The target is the small subunit of acetolactate synthase from Bacilli.

Target sequence: MQQHTISVLVNDQPGVLTRVATLFGQRGFNIDSITVGGTEEQGLSRMIISTGGDDRQINQLMKQLHKLIDVISVTNLSENPFVSRELALIKVTASPSQLAELNGIVEPFRAAIVDVGPSSLIVQVTGDTEKIDALLVLLQSYGVIELTRTGSVAMARSIVPVTAAATV

Starting binder: SDDFSEERLERLKEWFEEVMEHFEEKIERLEERLDDEEDEEALERAKSILEKVREVFKEMLENPEEFREILRQFRNQ

Co-folded model of the target and the binder:
């Protein structure tokens, strides 16, 4: 079972998110994440949906999404190179004496400590799923008290004639 | 799924290798510049952090299923 990142461009009308999510549920697709936001055009919204399934199942889902009245386009970003970014806030157990150590740990992730309390702190990190997962695994040794993730925003990479850009 | 877990674990290893390299380079630079107590404290912190990262990486190599379970937990939010 493969992970797919689906981009759905919609008219920003009441009920469109519900109809999209209902279709995923009716077909038995688990939504691992969904991020909805505005686009470069007024009145349009873009949904970035992460879900698992084989290629046949995903192609059928995409055809059914296209049939929804407010759906303008459906793209499987996973078929071509794409950029994906997510923000996470991670609250970890920490004493004040560990602040310098934790600043050091988050540095190579270009993450930042955004809140410091008497027995915990909050780390902000932006990146792809693997970057955030690596930081979470490392921070687990302190104890992750609370995690909130936005879900990914994503778009297809620019076409390059000779070599693909590195992804990091 | 097994494909998801294996691919993610491999990319996770690549991240840890980059982090270890970062601290190895930082330690080398700090050892060349030791002039005062703040430099010594920074060096000791960098060494402590590198040891922690190496320990997590070693456990990942030795116990990959435990780490696949951790990744699944973070995925199902």
């Amino acid at each position: 079972m493969q992970q797919h990142t689906i981009s759905v461009l919609v008219n920003d009308q009441p009920g469109v998110l519900t109809r999209v999510a209902t279709l995923f549920g009716q077909r038995g697709f688990n939504i691992d994440s969904i991020t909805v936001g505005g686009t470069e055009e007024q009145g349009l919204s873009r949904m970035i949906i992460s879900t698992g399934g084989d290629d046949r199942q995903i192609n059928q889902l995409m055809k059914q999404l296209h049939k929804l009245i407010d759906v303008i386009s459906v793209t499987n970003l996973s078929e071509n190179p794409f950029v994906s970014r997510e923000l996470a806030l991670i609250k970890v157990t920490a004493s004040p004496s560990q602040l310098a150590e934790l600043n050091g740990i988050v540095e190579p992730f270009r993450a930042a400590i955004v809140d410091v309390g008497p027995s915990s702190l909050i780390v902000q990190v932006t990146g792809d799923t693997e970057k955030i997962d690596a930081l979470l695994v490392l921070l687990q040794s302190y104890g992750v008290i609370e995690l909130t993730r936005t879900g990914s925003v994503a778009m297809a990479r620019s076409i390059v004639p000779v070599t693909a850009a590195a992804t990091v | 799924s097994d494909d998801f877990s294996e691919e993610r674990l491999e990319r996770l290893k690549e991240w840890f290798e980059e982090v270890m390299e970062h601290f190895e380079e930082k330690i080398e630079r700090l050892e060349e510049r030791l002039d005062d107590e703040e430099d010594e404290e920074a060096l000791e912190r960098a060494k402590s952090i590198l040891e922690k990262v190496r320990e997590v990486f070693k456990e990942m190599l030795e116990n990959p299923e435990e780490f696949r379970e951790i990744l699944r937990q973070f995925r199902n939010q």

Nothing was measured in a lab: every structure and outcome here is a computed prediction.

Round 1 paired R11H with H22L on the binder's first helix. R11 had formed a salt bridge with the target's E130, and H22 had rested on its P108. The model said the pair greatly weakened the interface. H11 still touched E130 but lost the bridge, while L22 only grazed P108. Either loss could have mattered, and a new bridge from the binder's R8 to E130 evidently did not compensate.

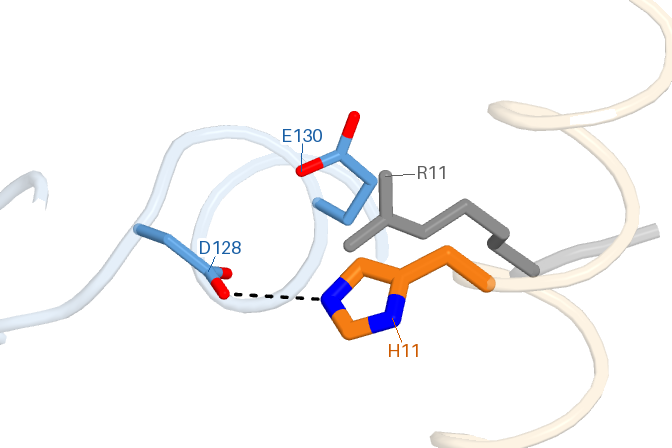
R11H near the target's D128 and E130, with the old side chain gray, the new one orange and target residues blue. Here and below, any dashes link polar atoms that lie close in one sampled model; the text counts only contacts that most of the models share.

Round 2 tried H22I and F23D, where both old rings lay against the target's P108. According to the prediction, the binder became far worse at holding the target, and it could not be placed reliably. Putting a carboxylate against a nonpolar proline, near the target's acidic E107, was a plausible cause, though I22 may have contributed.

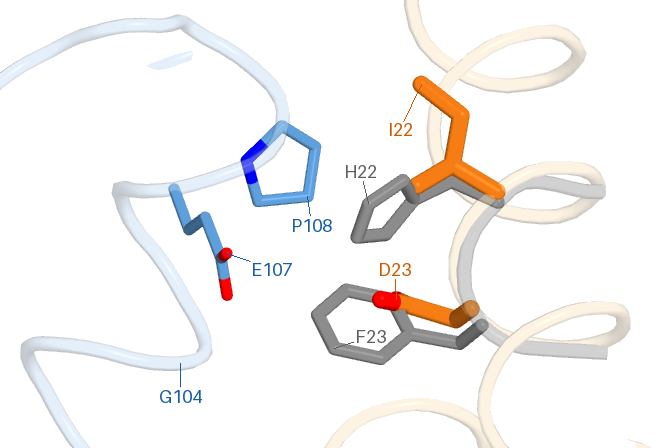
F23D and H22I with the target's G104, E107 and P108.

Round 3 made H22F alone, again replacing the histidine on the target's P108. This was likely an improvement, and it became the incumbent, the design to build on. F22 covered both P108 and E107. Aromatic faces stack well on proline, and the larger, less polar ring probably buried more surface.

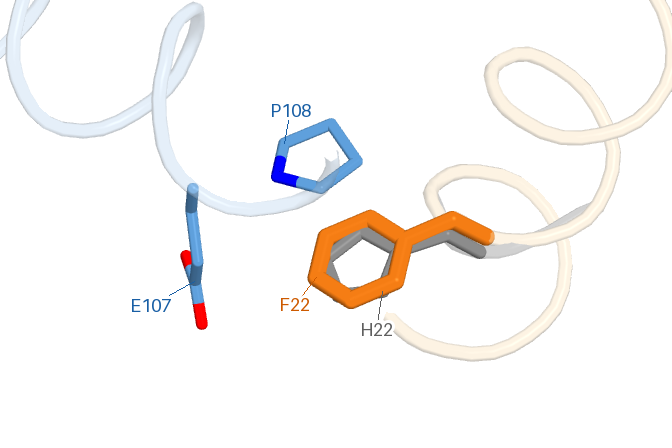
H22F beside the target's E107 and P108.

Round 4 tested K52R on the second helix, where lysine just brushed the target's E101 and Y142. The variant was predicted to bind about as well as the incumbent and was not kept. R52 bridged to E101, hydrogen-bonded to S141 and leaned on L138 and Y142. These contacts brought no clear gain, perhaps because polar groups must give up water to pair.

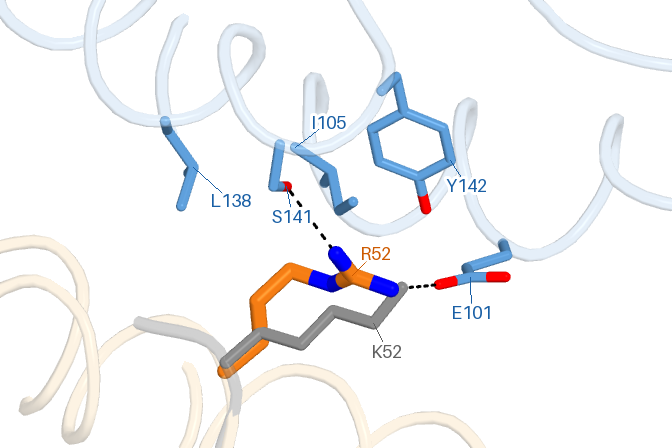
K52R among the target's E101, I105, L138, S141 and Y142.

Round 5 combined L12F, K26R, V53I and Q77M. The old residues had, respectively, touched the target's A134, bridged to E107, touched L138 and skimmed D32. Together the swaps disfavored binding in the model. F12 spread across D133, A134 and V137, R8 picked up a bridge to E130, and the other three swapped positions kept their partners. Crowding at position 12 was possible, but the contacts did not explain the decline.

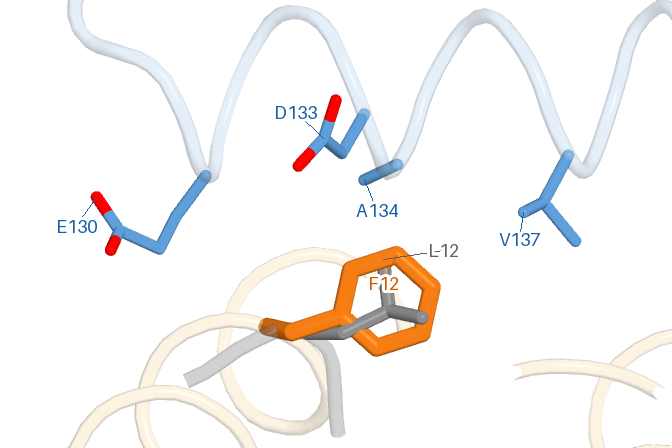
L12F with the target's E130, D133, A134 and V137.

Round 6 brought F4Q, L12N, W15Q and V56W. F4 had met the target's Q3, L12 its A134, and W15 its F109, E130, K131 and A134, while V56 sat at the edge of V137 and L138. The model said the interface was much weaker and found no dependable arrangement for the complex. Three hydrophobic side chains had turned polar and a small one had become bulky, so several causes were plausible.

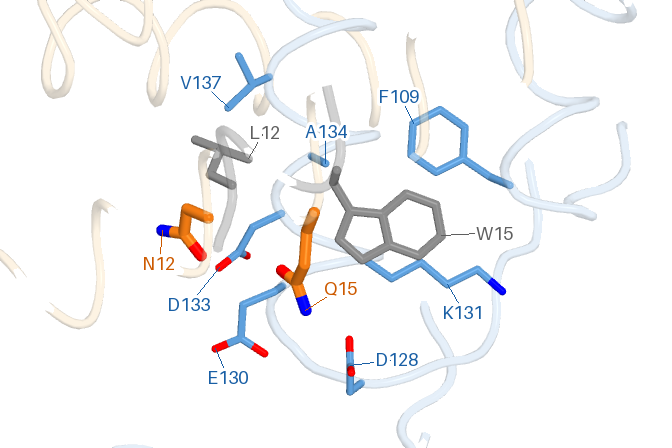
W15Q and L12N laid onto the incumbent's pose, near the target's F109, E130, K131, D133 and A134.

Round 7 tried F22W, enlarging the ring that lay on the target's E107 and P108. By the prediction, the binder held the target about equally well, so F22 stayed. Tryptophan touched the same two residues, suggesting that phenylalanine already covered the useful surface.

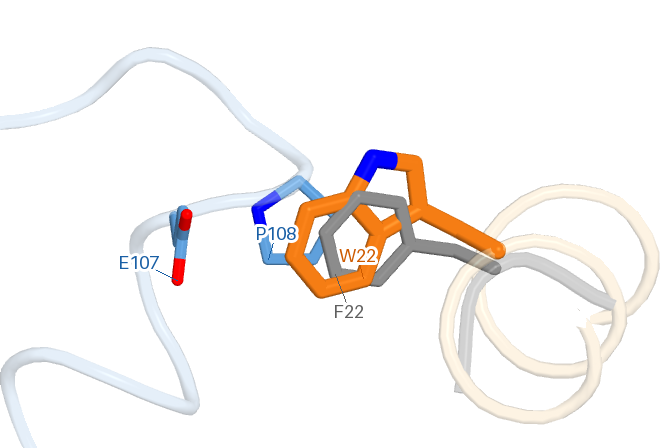
F22W against the target's E107 and P108.

Round 8 combined L12Q, F22Y, L71Y and N76D. L12 had contacted the target's A134, F22 its E107 and P108, and L71 its D133, with N76 just reaching D32. The set was likely a major setback. Q12 hydrogen-bonded to the backbone of E130 and A134, Y22 hydrogen-bonded to E107, and Y71 extended to V137. However, D76 had no lasting contact, and the binder's F74 lost a backbone hydrogen bond to the target's R149. Burying a polar amide at position 12 may have cost more than its bonds returned.

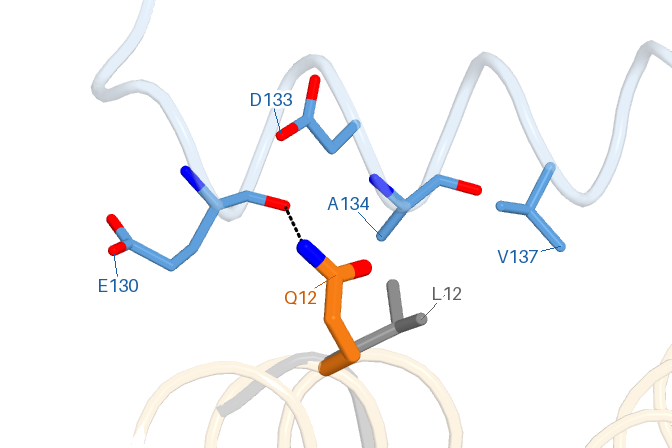
L12Q with the target's E130, D133, A134 and V137.

Round 9 made V19L, V56A, F67L and I70Y. V19 had rested on the target's P108 and F109, and F67 on V137. V56 had grazed V137 and L138, and I70 had grazed V137. The variant was computed to be about as effective as the incumbent, which stayed. L19 and L67 kept their partners, and A56 still skimmed V137. Y70 reached L136, V137 and Q140, hydrogen-bonding to the L136 backbone, and the binder's S48 bonded to E101. Either these positions were tolerant, or gains and losses canceled.

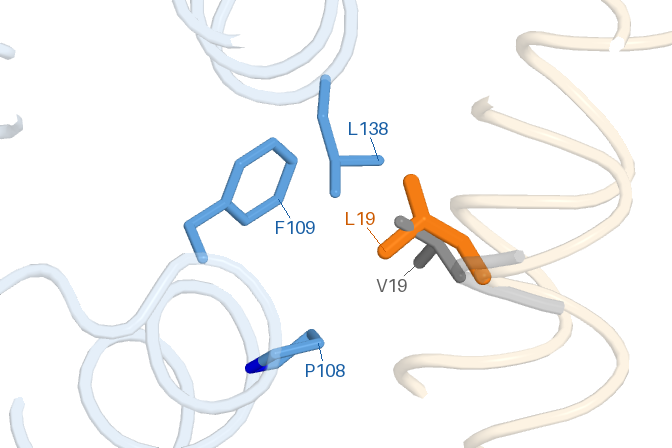
V19L with the target's P108, F109 and L138.

Round 10 paired L12V with W15V. Leucine had touched the target's A134, and tryptophan had spanned F109, E130, K131 and A134. The two swaps favored binding in the model and were carried forward. V12 met D133 and A134, and V15 met E130 and A134, although the binder's R8 came close to the target's similarly charged R149. Smaller nonpolar side chains may have let the helices sit together more comfortably, but neither swap was tested alone.

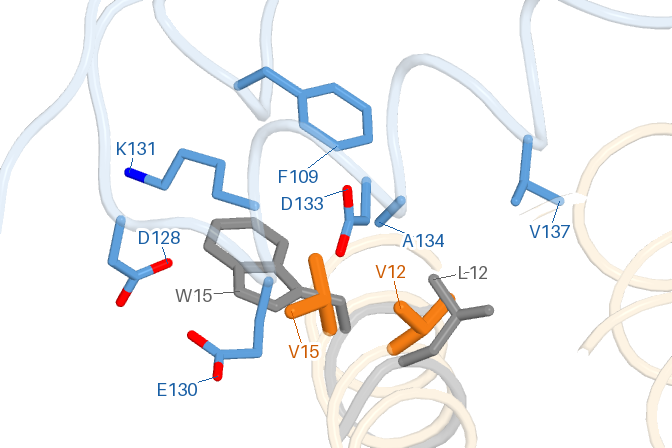
W15V and L12V near the target's F109, E130, K131, D133 and A134.

Round 11 tried S48R, K52F, F67Y and I70L. S48 had no consistent partner, K52 lay on the target's Y142, F67 lay on V137, and I70 hardly reached Q140. The model said the set strengthened the interface, making it the new incumbent. R48 bridged to E101, F52 settled onto I105, L138 and S141, Y67 kept V137, and L70 pressed on Q140. The binder's R75 also gained a bridge to D133, and R8 no longer approached R149. A ring on the hydrophobic patch with a charge pair beside it could explain the gain, though the credit belonged to the group.

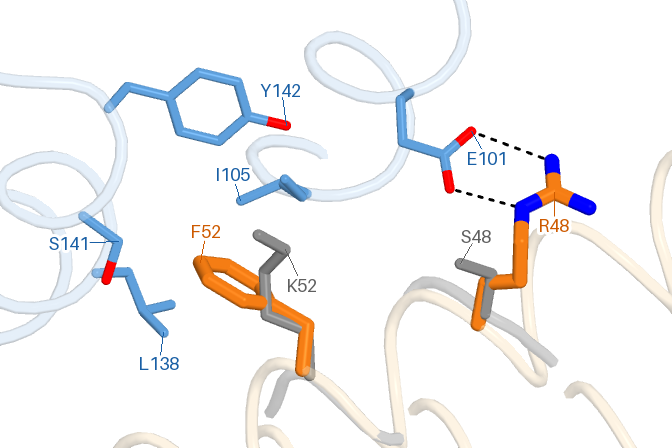
K52F and S48R with the target's E101, I105, L138, S141 and Y142.

Round 12 combined F4Y, R8N, I49W and L70H. F4 had touched the target's Q3, I49 its E101, G104 and I105, and L70 its Q140, while R8 had no regular partner. The prediction was a far poorer hold on the target. Y4 kept Q3 and N8 hydrogen-bonded to D133, but W49 lost E101 and H70 only brushed Q140. The binder's R45 also left A100 and E101, and R48 lost its bridge. Tryptophan may have wedged the second helix away from the target.

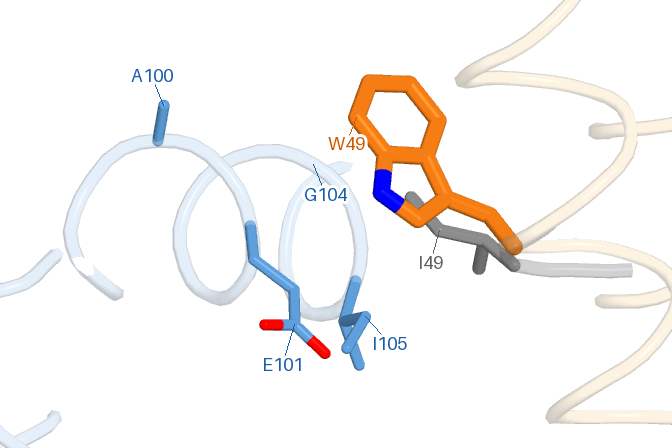
I49W against the target's A100, E101, G104 and I105.

Round 13 made L71Q and R75M on the third helix. L71 had leaned on the target's D133, and R75 had bridged to it while touching T129 and lying near the positive R149. The pair was likely a setback. Q71 hydrogen-bonded to D133, but M75 merely grazed R149, and the binder's V12 shifted from D133 to E130. The new hydrogen bond may have been a poor substitute for the salt bridge and leucine's packing.

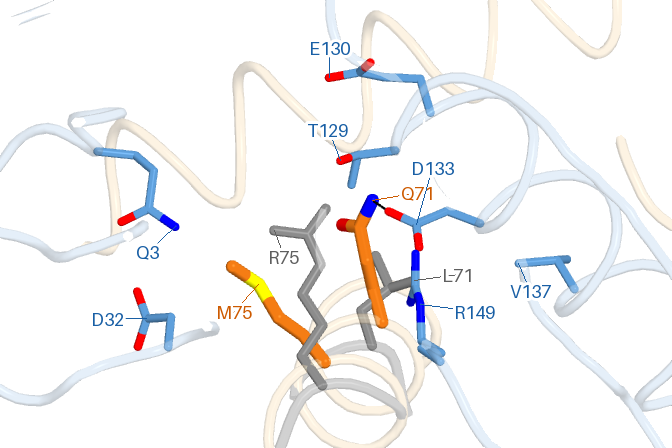
R75M and L71Q near the target's T129, D133, V137 and R149.

Round 14 tested Q73R, at a position with no sustained target contact. The variant was predicted to bind about as well as the incumbent and was set aside. R73 found no partner either, which probably explained the result, and the only addition was the binder's Q77 touching the target's D32.

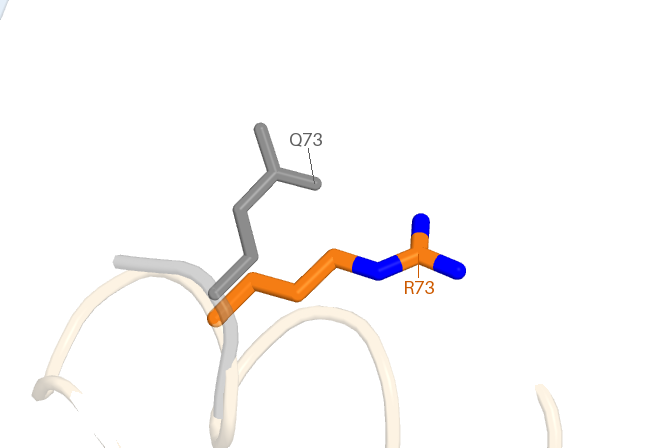
Q73R, with no target residue close enough to draw.

Round 15 tried L71R alone, replacing the leucine on the target's D133. The swap disfavored binding in the model. R71 touched D133 without forming a salt bridge. Despite some new contacts elsewhere, the binder's V12 lost D133 and its R75 lost T129. Leucine probably fitted this spot better than a long polar side chain, even beside an acid.

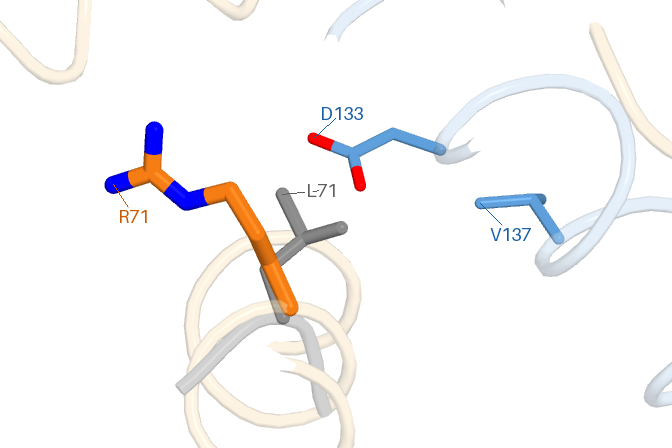
L71R with the target's D133 and V137.

Round 16 brought R11E, V12T, V56Y and L70I. R11 had bridged to the target's E130, V12 had touched D133 and A134, V56 had touched L138, and L70 had touched Q140. The model said the interface was greatly weakened, leaving no trustworthy pose. Repulsion between E11 and E130 was one suspect, along with added polarity at 12 and bulk at 56.

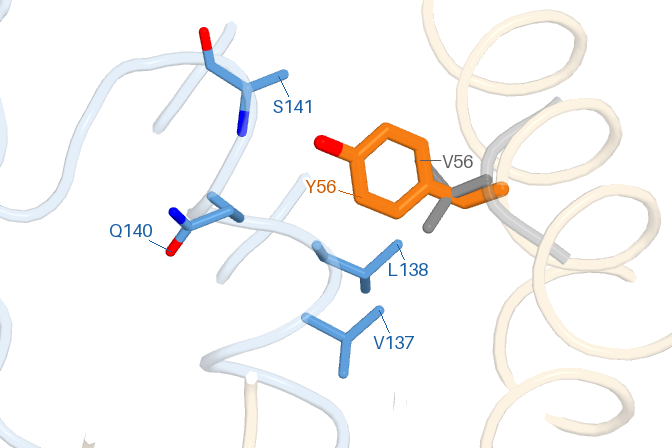
V56Y near the target's V137, L138, Q140 and S141.

The best design was the one from round 11, carrying L12V, W15V, H22F, S48R, K52F, F67Y and I70L. Its interface was confidently modelled and predicted to be far better than the starting one.

Final binder: SDDFSEERLERVKEVFEEVMEFFEEKIERLEERLDDEEDEEALERAKRILEFVREVFKEMLENPEEYRELLRQFRNQ

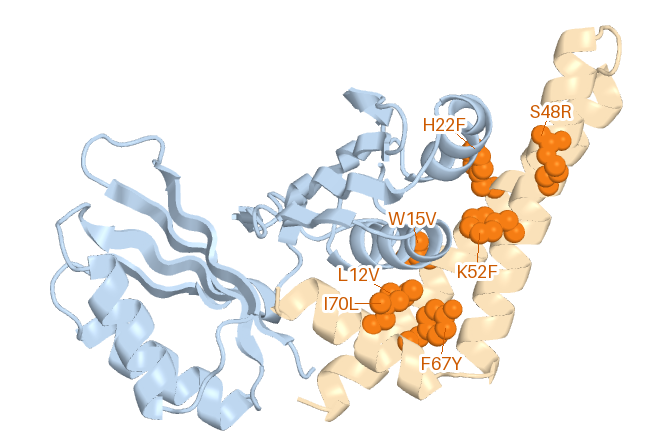
The final complex, with the target pale blue, the binder pale orange and side chains that differ from the start shown as orange spheres.

For this target, the predictions favor a nonpolar center with positive charges around it. On the first helix, that means valines at binder positions 12 and 15 against the target's A134, F16 across A134, V137 and L138, and V19 on P108 and F109. Aromatic rings at 22 and 23 cover P108, with the clearest single-swap evidence supporting F22. On the other helices, the binder's I49, F52, V53 and V56 cover the target's I105 and L138, while Y67, L70, L71 and F74 cover the stretch from D133 to Q140. Around the rim, the binder's R11, K26, R48 and R75 pair with the target's E130, E107, E101 and D133, respectively.

The predictions argue against arginine at binder position 71. Less certainly, since these swaps came in groups, they also discourage polar residues at 12, large rings at 12, 49 or 56, an acid at 23, and giving up the arginines at 11 or 75. Extra hydrogen bonds were no guarantee of better predicted binding, and fit appeared to matter more than size.